# Mutating a nanobody against a Methanosarcina cell surface protein

A tryptophan on a β-strand, flanked by two more tryptophans and a tyrosine, distinguished the site examined here. The target was a Methanosarcina cell surface protein, possibly a single domain of it, and the binder was a 112-residue nanobody.

Target sequence: MGSSVQQSTAPASVDKVSTTAVKNGIATAYWLELQAYPSTNTRALWLNVDNDWRYLSKPSSNIETSVQNAFANPDVFQVKVWYSGQKIVGLVVMTK

Starting nanobody: EVQLVESGGGLVQAGGSLRLSCVASGIDLGNTPMAWYRQPPGNERDWVATIGLTLIAYADSVKGRFTVSRDNAKNTLYLQMNSLEPEDTATYYCWDYEAEIWGQGTLVTVSS

Here is the predicted structure of the unmutated complex.
């Protein structure tokens, strides 16, 4: 598949098949959006990587907990993130 | 199909204010993470502000001067820009994180 995601500049008046290179980096901050009453459909994890917020829709609870624990113990753990443009396509929690 | 249309740009003197709008169609803006970016003439596109469900974050260069917000009834994202400086001159774009689509942009020119 040639299009996981790429980004062309605005305006996006003509769809083009494109592939955004996958980059990686160490997350420096997280923001975890949990389901707020009465919403039923919006959990999200944001990780700041390379000075921009990278977005993961509907993370599993295991991902949420693992990221939170890593940031609670930042001297021991780090979160490495693979991203395509502004979207997270992979992450691992690992010891430094 | 998701479409984003920015407006509200124009010529303004330094110290002035502008309010940019981004009208969305094809999505429910209230449940869609969005951002503002800007592209100064001859430069790369720079992140300005992000608004998620609860996340509100700003680039250091605009903190305290710019405010991102949305009006879900009008399906519109806003960027209130105060205390404008010549270095804020750029084409401003809204960005939809889910659809990965940009608007067409609106030009802001700040003169001294």
């Amino acid at each position: 598949m040639g299009s996981s995601v790429q980004q062309s500049t605005a305006p996006a008046s003509v769809d083009k098949v494109s592939t955004t290179a996958v980059k990686n980096g160490i997350a420096t901050a997280y923001w975890l959006e949990l389901q707020a009453y009465p919403s039923t459909n919006t959990r999200a994890l944001w990780l700041n990587v390379d000075n921009d917020w990278r977005y993961l829709s509907k993370p599993s609870s295991n991902i949420e907990t693992s990221v939170q624990n890593a940031f609670a113990n930042p001297d021991v753990f780090q979160v490495k993130v693979w991203y395509s443009g502004q979207k997270i396509v992979g992450l691992v929690v690992m010891t430094k | 199909e998701v479409q984003l249309v920015e407006s509200g740009g124009g010529l303004v003197q330094a110290g002035g204010s502008l309010r940019l709008s981004c009208v969305a169609s094809g999505i429910d803006l209230g449940n869609t993470p969005m951002a503002w970016y800007r592209q100064p003439p001859g430069n790369e596109r720079d992140w300005v502000a992000t608004i998620g469900l609860t996340l509100i974050a700003y680039a250091d260069s605009v903190k305290g001067r710019f405010t991102v917000s949305r009006d879900n009834a009008k399906n519109t994202l806003y960027l209130q820009m105060n205390s404008l400086e010549p270095e804020d001159t750029a084409t401003y774009y809204c960005w939809d994180y889910e659809a990965e689509i940009w608007g067409q942009g609106t030009l802001v020119t700040v003169s001294s």

All structures and changes in binding were computed, and none was checked by experiment. Numbering runs sequentially along each chain rather than following an antibody scheme. Every mutation was in the nanobody, and each trial was made from, and compared with, the current lead.

## Trial 1

Changing T to F at position 54 (CDR2) and W to N at position 95 (CDR3) gave a poorer predicted binder. Neither the starting design nor this variant could be placed reliably on the target, so contacts offered no explanation. The starting design remained the current lead.

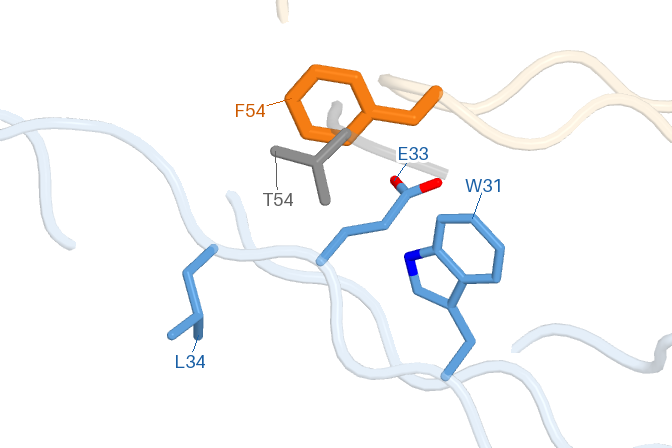
T to F at position 54 with target W31, E33 and L34, showing the old side chain in gray, the new one in orange and target residues in blue. Here and below, any dashes link polar atoms that lie close in one sampled model; the description keeps to bonds found in a majority of the models.

## Trial 2

With T to N at position 54 and E to S at position 98 (CDR3), predicted affinity decreased. The pair exchanged one small polar group for another and removed a negative charge. The binding mode stayed uncertain, and both were dropped.

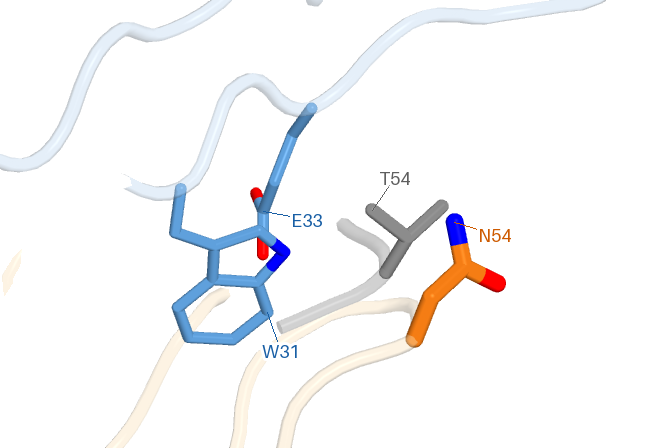
T to N at position 54, with target W31 and E33.

## Trial 3

The predicted effect of N to R at position 31 (CDR1) and G to Q at position 52 (CDR2) was negative. Both introduced longer polar side chains, but without a dependable model of the complex the cause was unclear. Neither was kept.

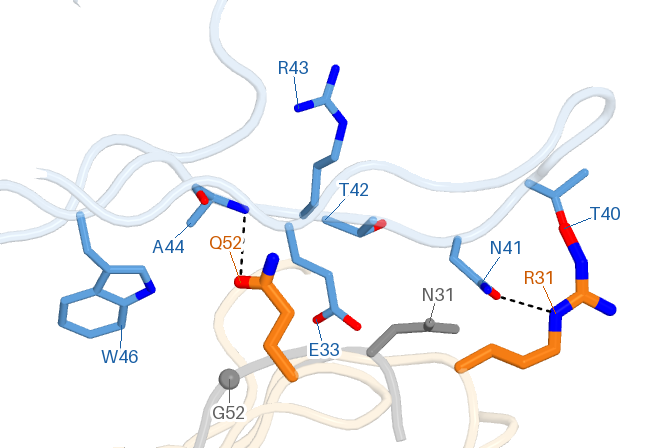
G to Q at position 52 and N to R at position 31, with target residues including E33, R43 and W46.

## Trial 4

W to Q at position 95, made alone, produced a predicted loss and was discarded. As in trial 1, a polar amide replaced a large ring. This suggested that the tryptophan was useful, although its contacts were still undefined.

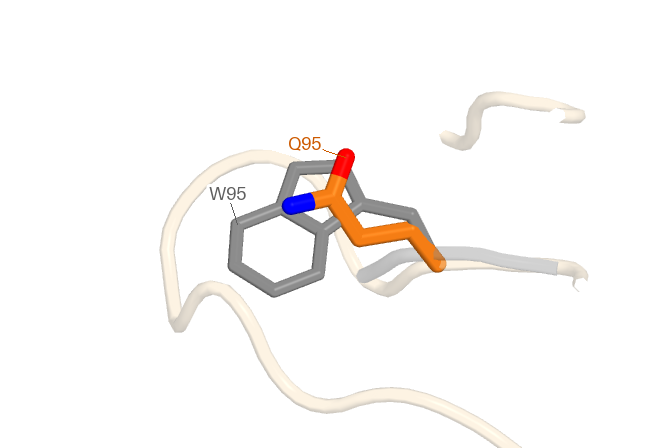
W to Q at position 95, with the old binder laid onto the new pose and no target residue near enough to draw.

## Trial 5

Together, P to M at position 33 (CDR1) and L to Q at position 55 (CDR2) were expected to hurt binding. One removed a backbone constraint and the other made a hydrophobic position polar. No trustworthy pose emerged, and the starting design stayed in place.

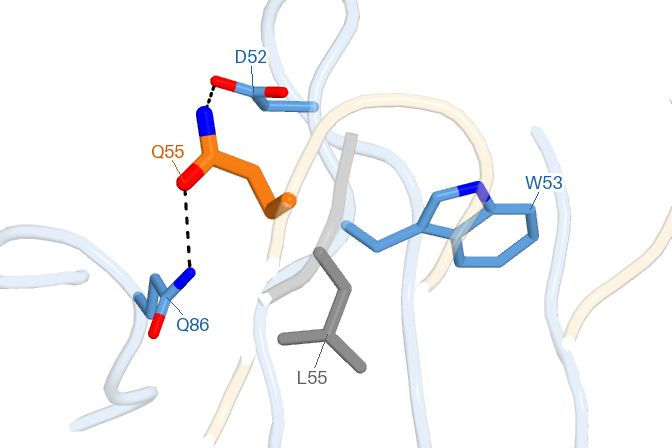
L to Q at position 55, with target D52, W53 and Q86 and the old binder laid onto the new pose.

## Trial 6

G to A at position 30 (CDR1) and T to V at position 50 (CDR2) brought a predicted gain. The complex now had a credible pose, in which binder V50 rested against target W46 and W53, while binder A30 made no consistent contact. Valine has threonine's shape with a methyl in place of the hydroxyl, which plausibly suited these aromatic neighbours. Alanine may also have stiffened its loop, and the two effects were not separated. This variant became the current lead.

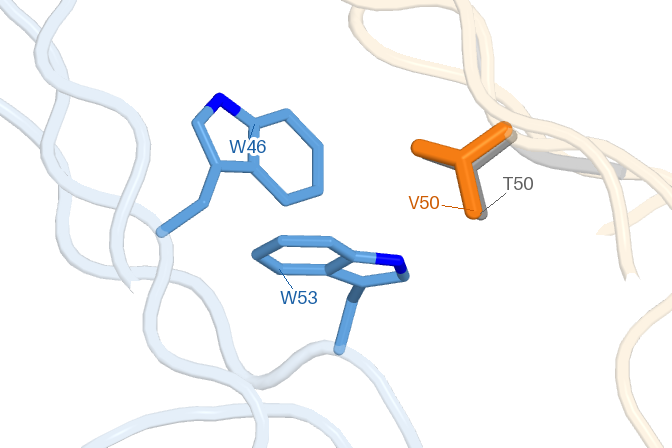
T to V at position 50, with target W46 and W53.

## Trial 7

Y to R at position 97 (CDR3) caused a large predicted loss. In the current lead, the tyrosine lay against target W46, Y55 and Q86, whereas the arginine variant had no reliable pose and was dropped. A flexible, charged chain was probably a poor substitute for a ring on this largely aromatic patch.

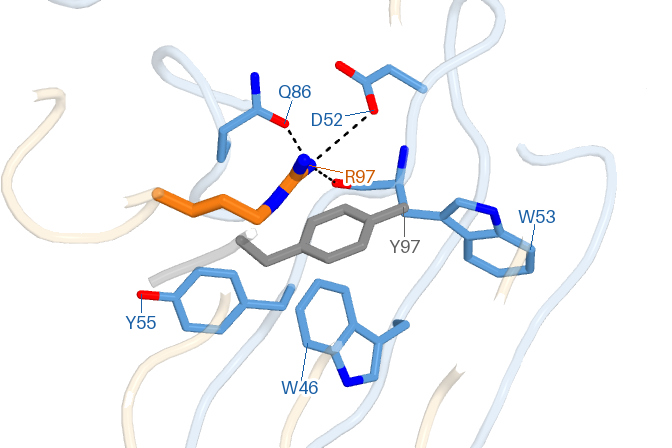
Y to R at position 97, with target residues including W46, Y55 and Q86.

## Trial 8

Predicted affinity decreased with Y to F at position 97, though less than with arginine. The ring survived, yet the pose became uncertain, implying that the hydroxyl also mattered. No hydrogen bond had been identified for it, so its role was unexplained. Tyrosine was retained.

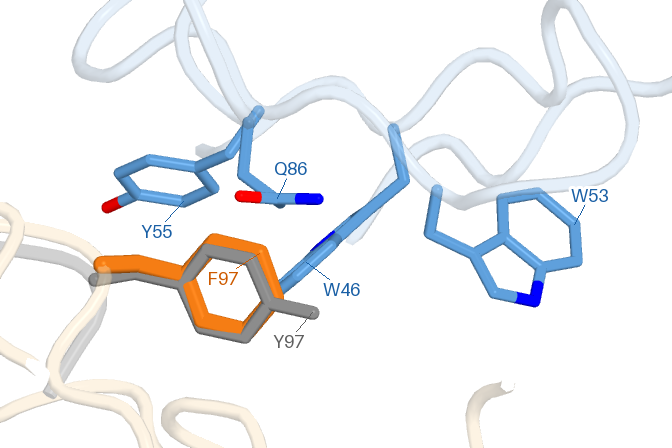
Y to F at position 97, with target W46, W53, Y55 and Q86.

## Trial 9

P to I at position 33 and Y to I at position 97 made a much poorer predicted binder, which was not kept. Both original residues had touched target W46 and Y55, and the variant could not be positioned with confidence. Hydrophobicity alone apparently could not replace this pair of rings.

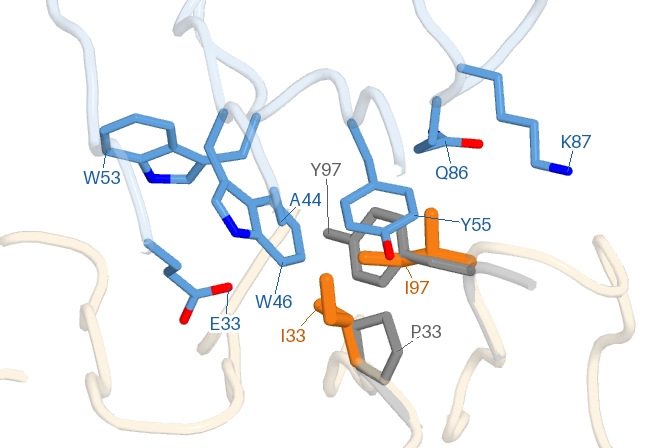
Y to I at position 97 and P to I at position 33, laid onto the earlier pose, with target residues including W46, Y55 and Q86.

## Trial 10

For P to Q at position 33 with Y to K at position 97, the predicted effect was strongly negative. Flexible polar chains replaced the same two contacts with target W46 and Y55, and the binding mode became unclear. The lysine may also have been unwelcome near target K87. The current lead was unchanged.

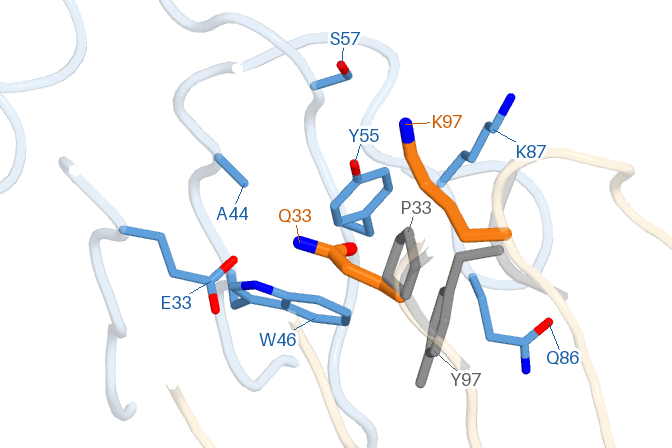
Y to K at position 97 and P to Q at position 33, laid onto the earlier pose, with target residues including W46, Y55 and K87.

## Trial 11

Combining L to Y at position 55 with Y to E at position 97 was expected to hurt greatly. Binder L55 had nestled against target W31 and W46 and formed a backbone hydrogen bond to target E33. The variant lacked a dependable pose and was dropped. Losing binder Y97 could have sufficed, so tyrosine at position 55 could not be judged separately.

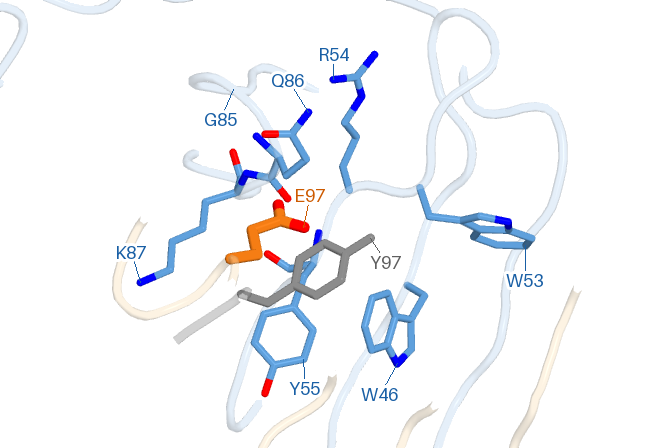
Y to E at position 97, laid onto the earlier pose, with target residues including W46, Y55 and Q86.

## Trial 12

Y to N at position 97 sharply decreased predicted affinity and was discarded. The pose was again unresolved. Asparagine offered hydrogen bonding but probably too little surface to cover target W46, Y55 and Q86 as tyrosine had.

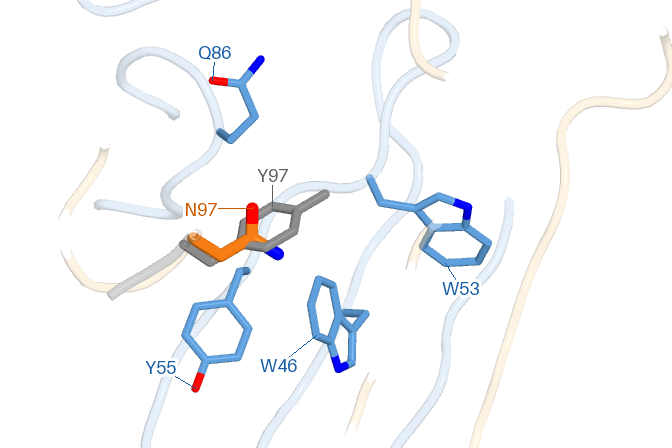
Y to N at position 97, laid onto the earlier pose, with target W46, W53, Y55 and Q86.

## Trial 13

A large predicted loss followed G to I at position 52. The glycine had only grazed target E33 and W46, but its replacement left no credible binding mode. Isoleucine may have crowded a tight space or distorted CDR2, which would also fit the glutamine in trial 3. Glycine stayed.

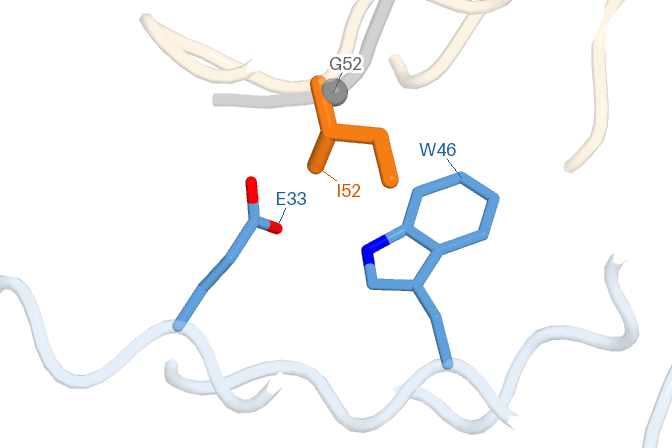
G to I at position 52, laid onto the earlier pose, with target E33 and W46.

## Trial 14

P to I at position 33 paired with Y to R at position 97 gave a far poorer predicted binder. Both rings facing target W46 and Y55 were gone, along with any reliable pose. Arginine alone had caused a large predicted loss in trial 7, and isoleucine did not rescue it. Neither was carried forward.

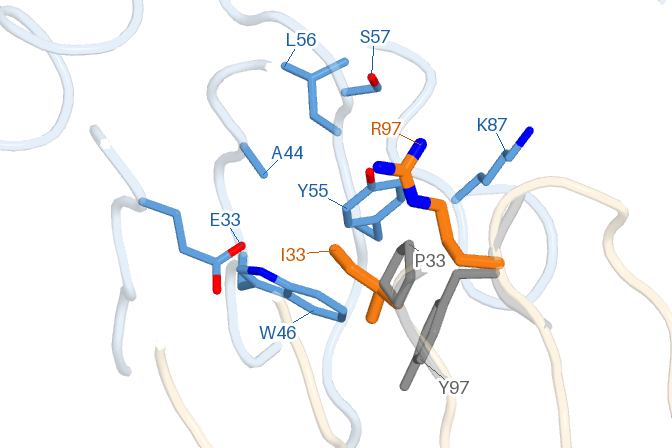
Y to R at position 97 and P to I at position 33, laid onto the earlier pose, with target residues including W46, Y55 and K87.

## Trial 15

The predicted effect was negative for T to N at position 54 with Y to F at position 97. Binder T54 had hydrogen bonded to target E33 through both backbone and side chain, while the variant could not be placed securely. Because phenylalanine alone had produced a predicted loss, the asparagine's share was unknown. Both were set aside.

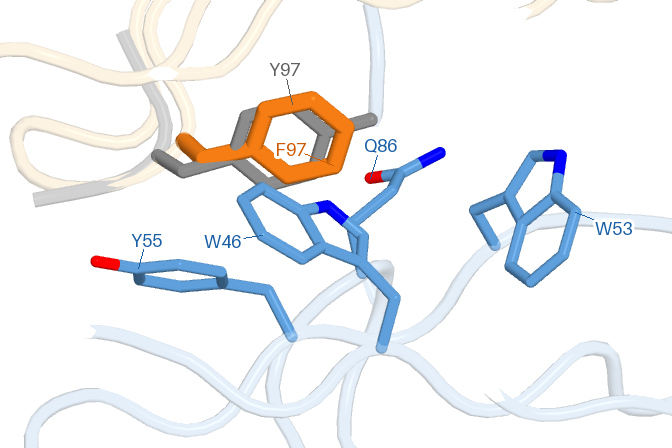
Y to F at position 97, with target W46, W53, Y55 and Q86.

## Trial 16

N to G at position 31 and T to L at position 54 yielded a large predicted gain. Position 31 had no stable target contact before or after. Binder L54 kept the backbone hydrogen bond to target E33 and traded the side-chain bond for packing against target Q35. Elsewhere, binder W47 lost its hydrogen bond to the backbone of target N51, and binder V50 lost contact with target W53.

Covering the target's loop may have been worth more than an exposed hydrogen bond, but glycine could have helped through loop shape, so neither mutation could be credited alone. Both entered the current lead.

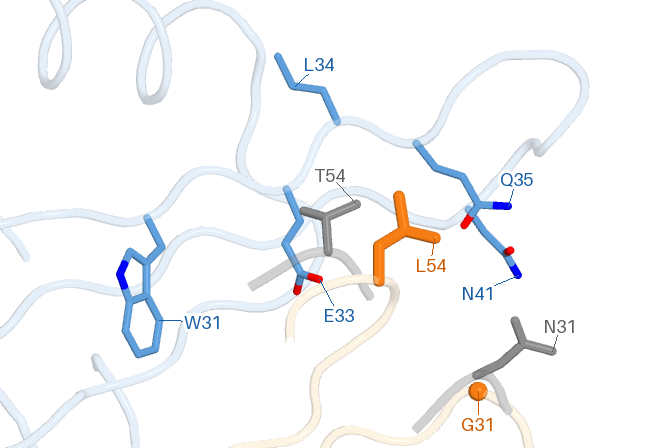
T to L at position 54 and N to G at position 31, with target W31, E33, L34, Q35 and N41.

## Trial 17

L to Y at position 54 increased predicted affinity and was carried forward. The backbone hydrogen bond to target E33 persisted, and the side chain now lay against target E33 and A36 instead of Q35, while binder L55 ceased packing against E33. The broad ring probably covered this junction of strand and loop better. Phenylalanine here had accompanied a predicted loss in trial 1, but in a different background that also lacked binder W95.

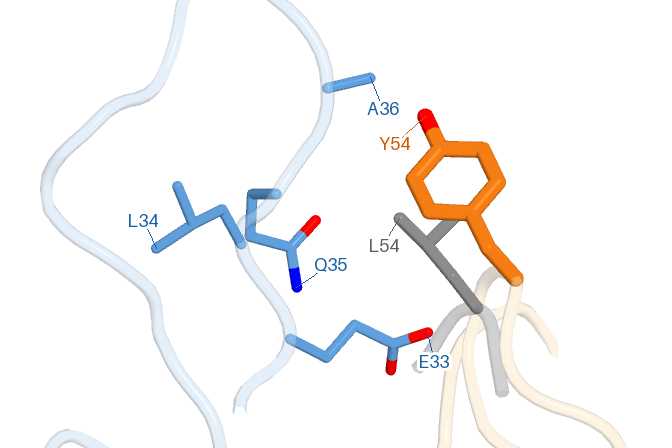
L to Y at position 54, with target E33, L34, Q35 and A36.

## Trial 18

Y to S at position 54 with Y to F at position 97 greatly decreased predicted affinity, and both were dropped. Serine preserved the backbone hydrogen bond to target E33 but lost the packing against E33 and A36, although binder L55 regained its packing on E33. Binder F97 still touched target W46, Y55 and Q86. The contacts pointed to lost bulk at position 54, but phenylalanine had been unfavourable before and may have contributed.

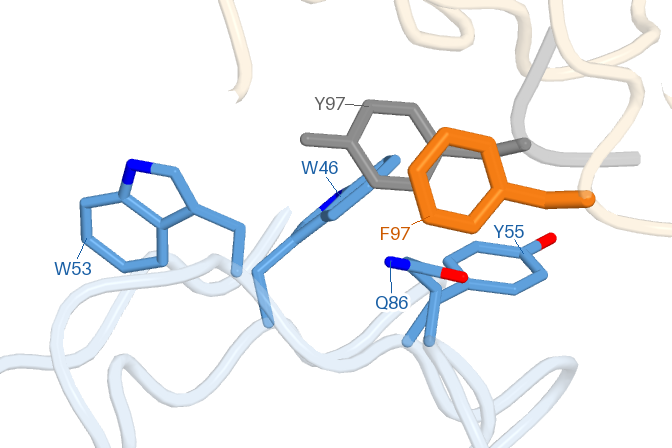
Y to F at position 97, with target W46, W53, Y55 and Q86.

## The best design and what the target favors

The design from trial 17 was the best overall, a far better predicted binder than the start, with an interface modelled at moderate confidence. It carried G to A at position 30, N to G at position 31, T to V at position 50 and T to Y at position 54.

Final nanobody: EVQLVESGGGLVQAGGSLRLSCVASGIDLAGTPMAWYRQPPGNERDWVAVIGLYLIAYADSVKGRFTVSRDNAKNTLYLQMNSLEPEDTATYYCWDYEAEIWGQGTLVTVSS

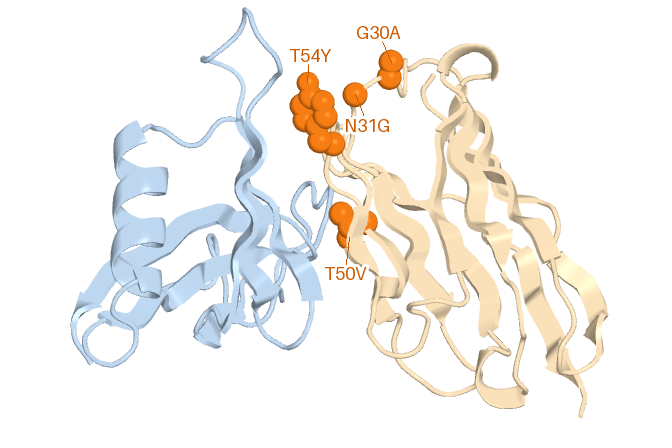
The final complex, with the target in pale blue, the binder in pale orange and side chains that differ from the start as orange spheres.

The predictions favored hydrophobic and aromatic cover for the target's aromatic strands. Binder P33, V50, L55 and Y97 surrounded target W46, with P33 and Y97 also meeting target Y55. Binder W47, V50, L55 and A57 covered target W31, and W47 reached target W53. Beside this core, the backbone of binder positions 53 to 55 hydrogen bonded to target E33, and position 54 did best with a large side chain, tyrosine ahead of leucine.

Polar partners completed the modelled rim. Binder Y37 hydrogen bonded to target D52 and Q86, binder E98 did so to target Y55 and S57, and binder E100 formed a salt bridge with target K87. None of these was tested in isolation.

The predictions argued most firmly against replacing binder Y97, even with phenylalanine, and against adding bulk at G52. More tentatively, they favored keeping binder W95, which lay against target Q86, and avoiding a small polar residue at position 54.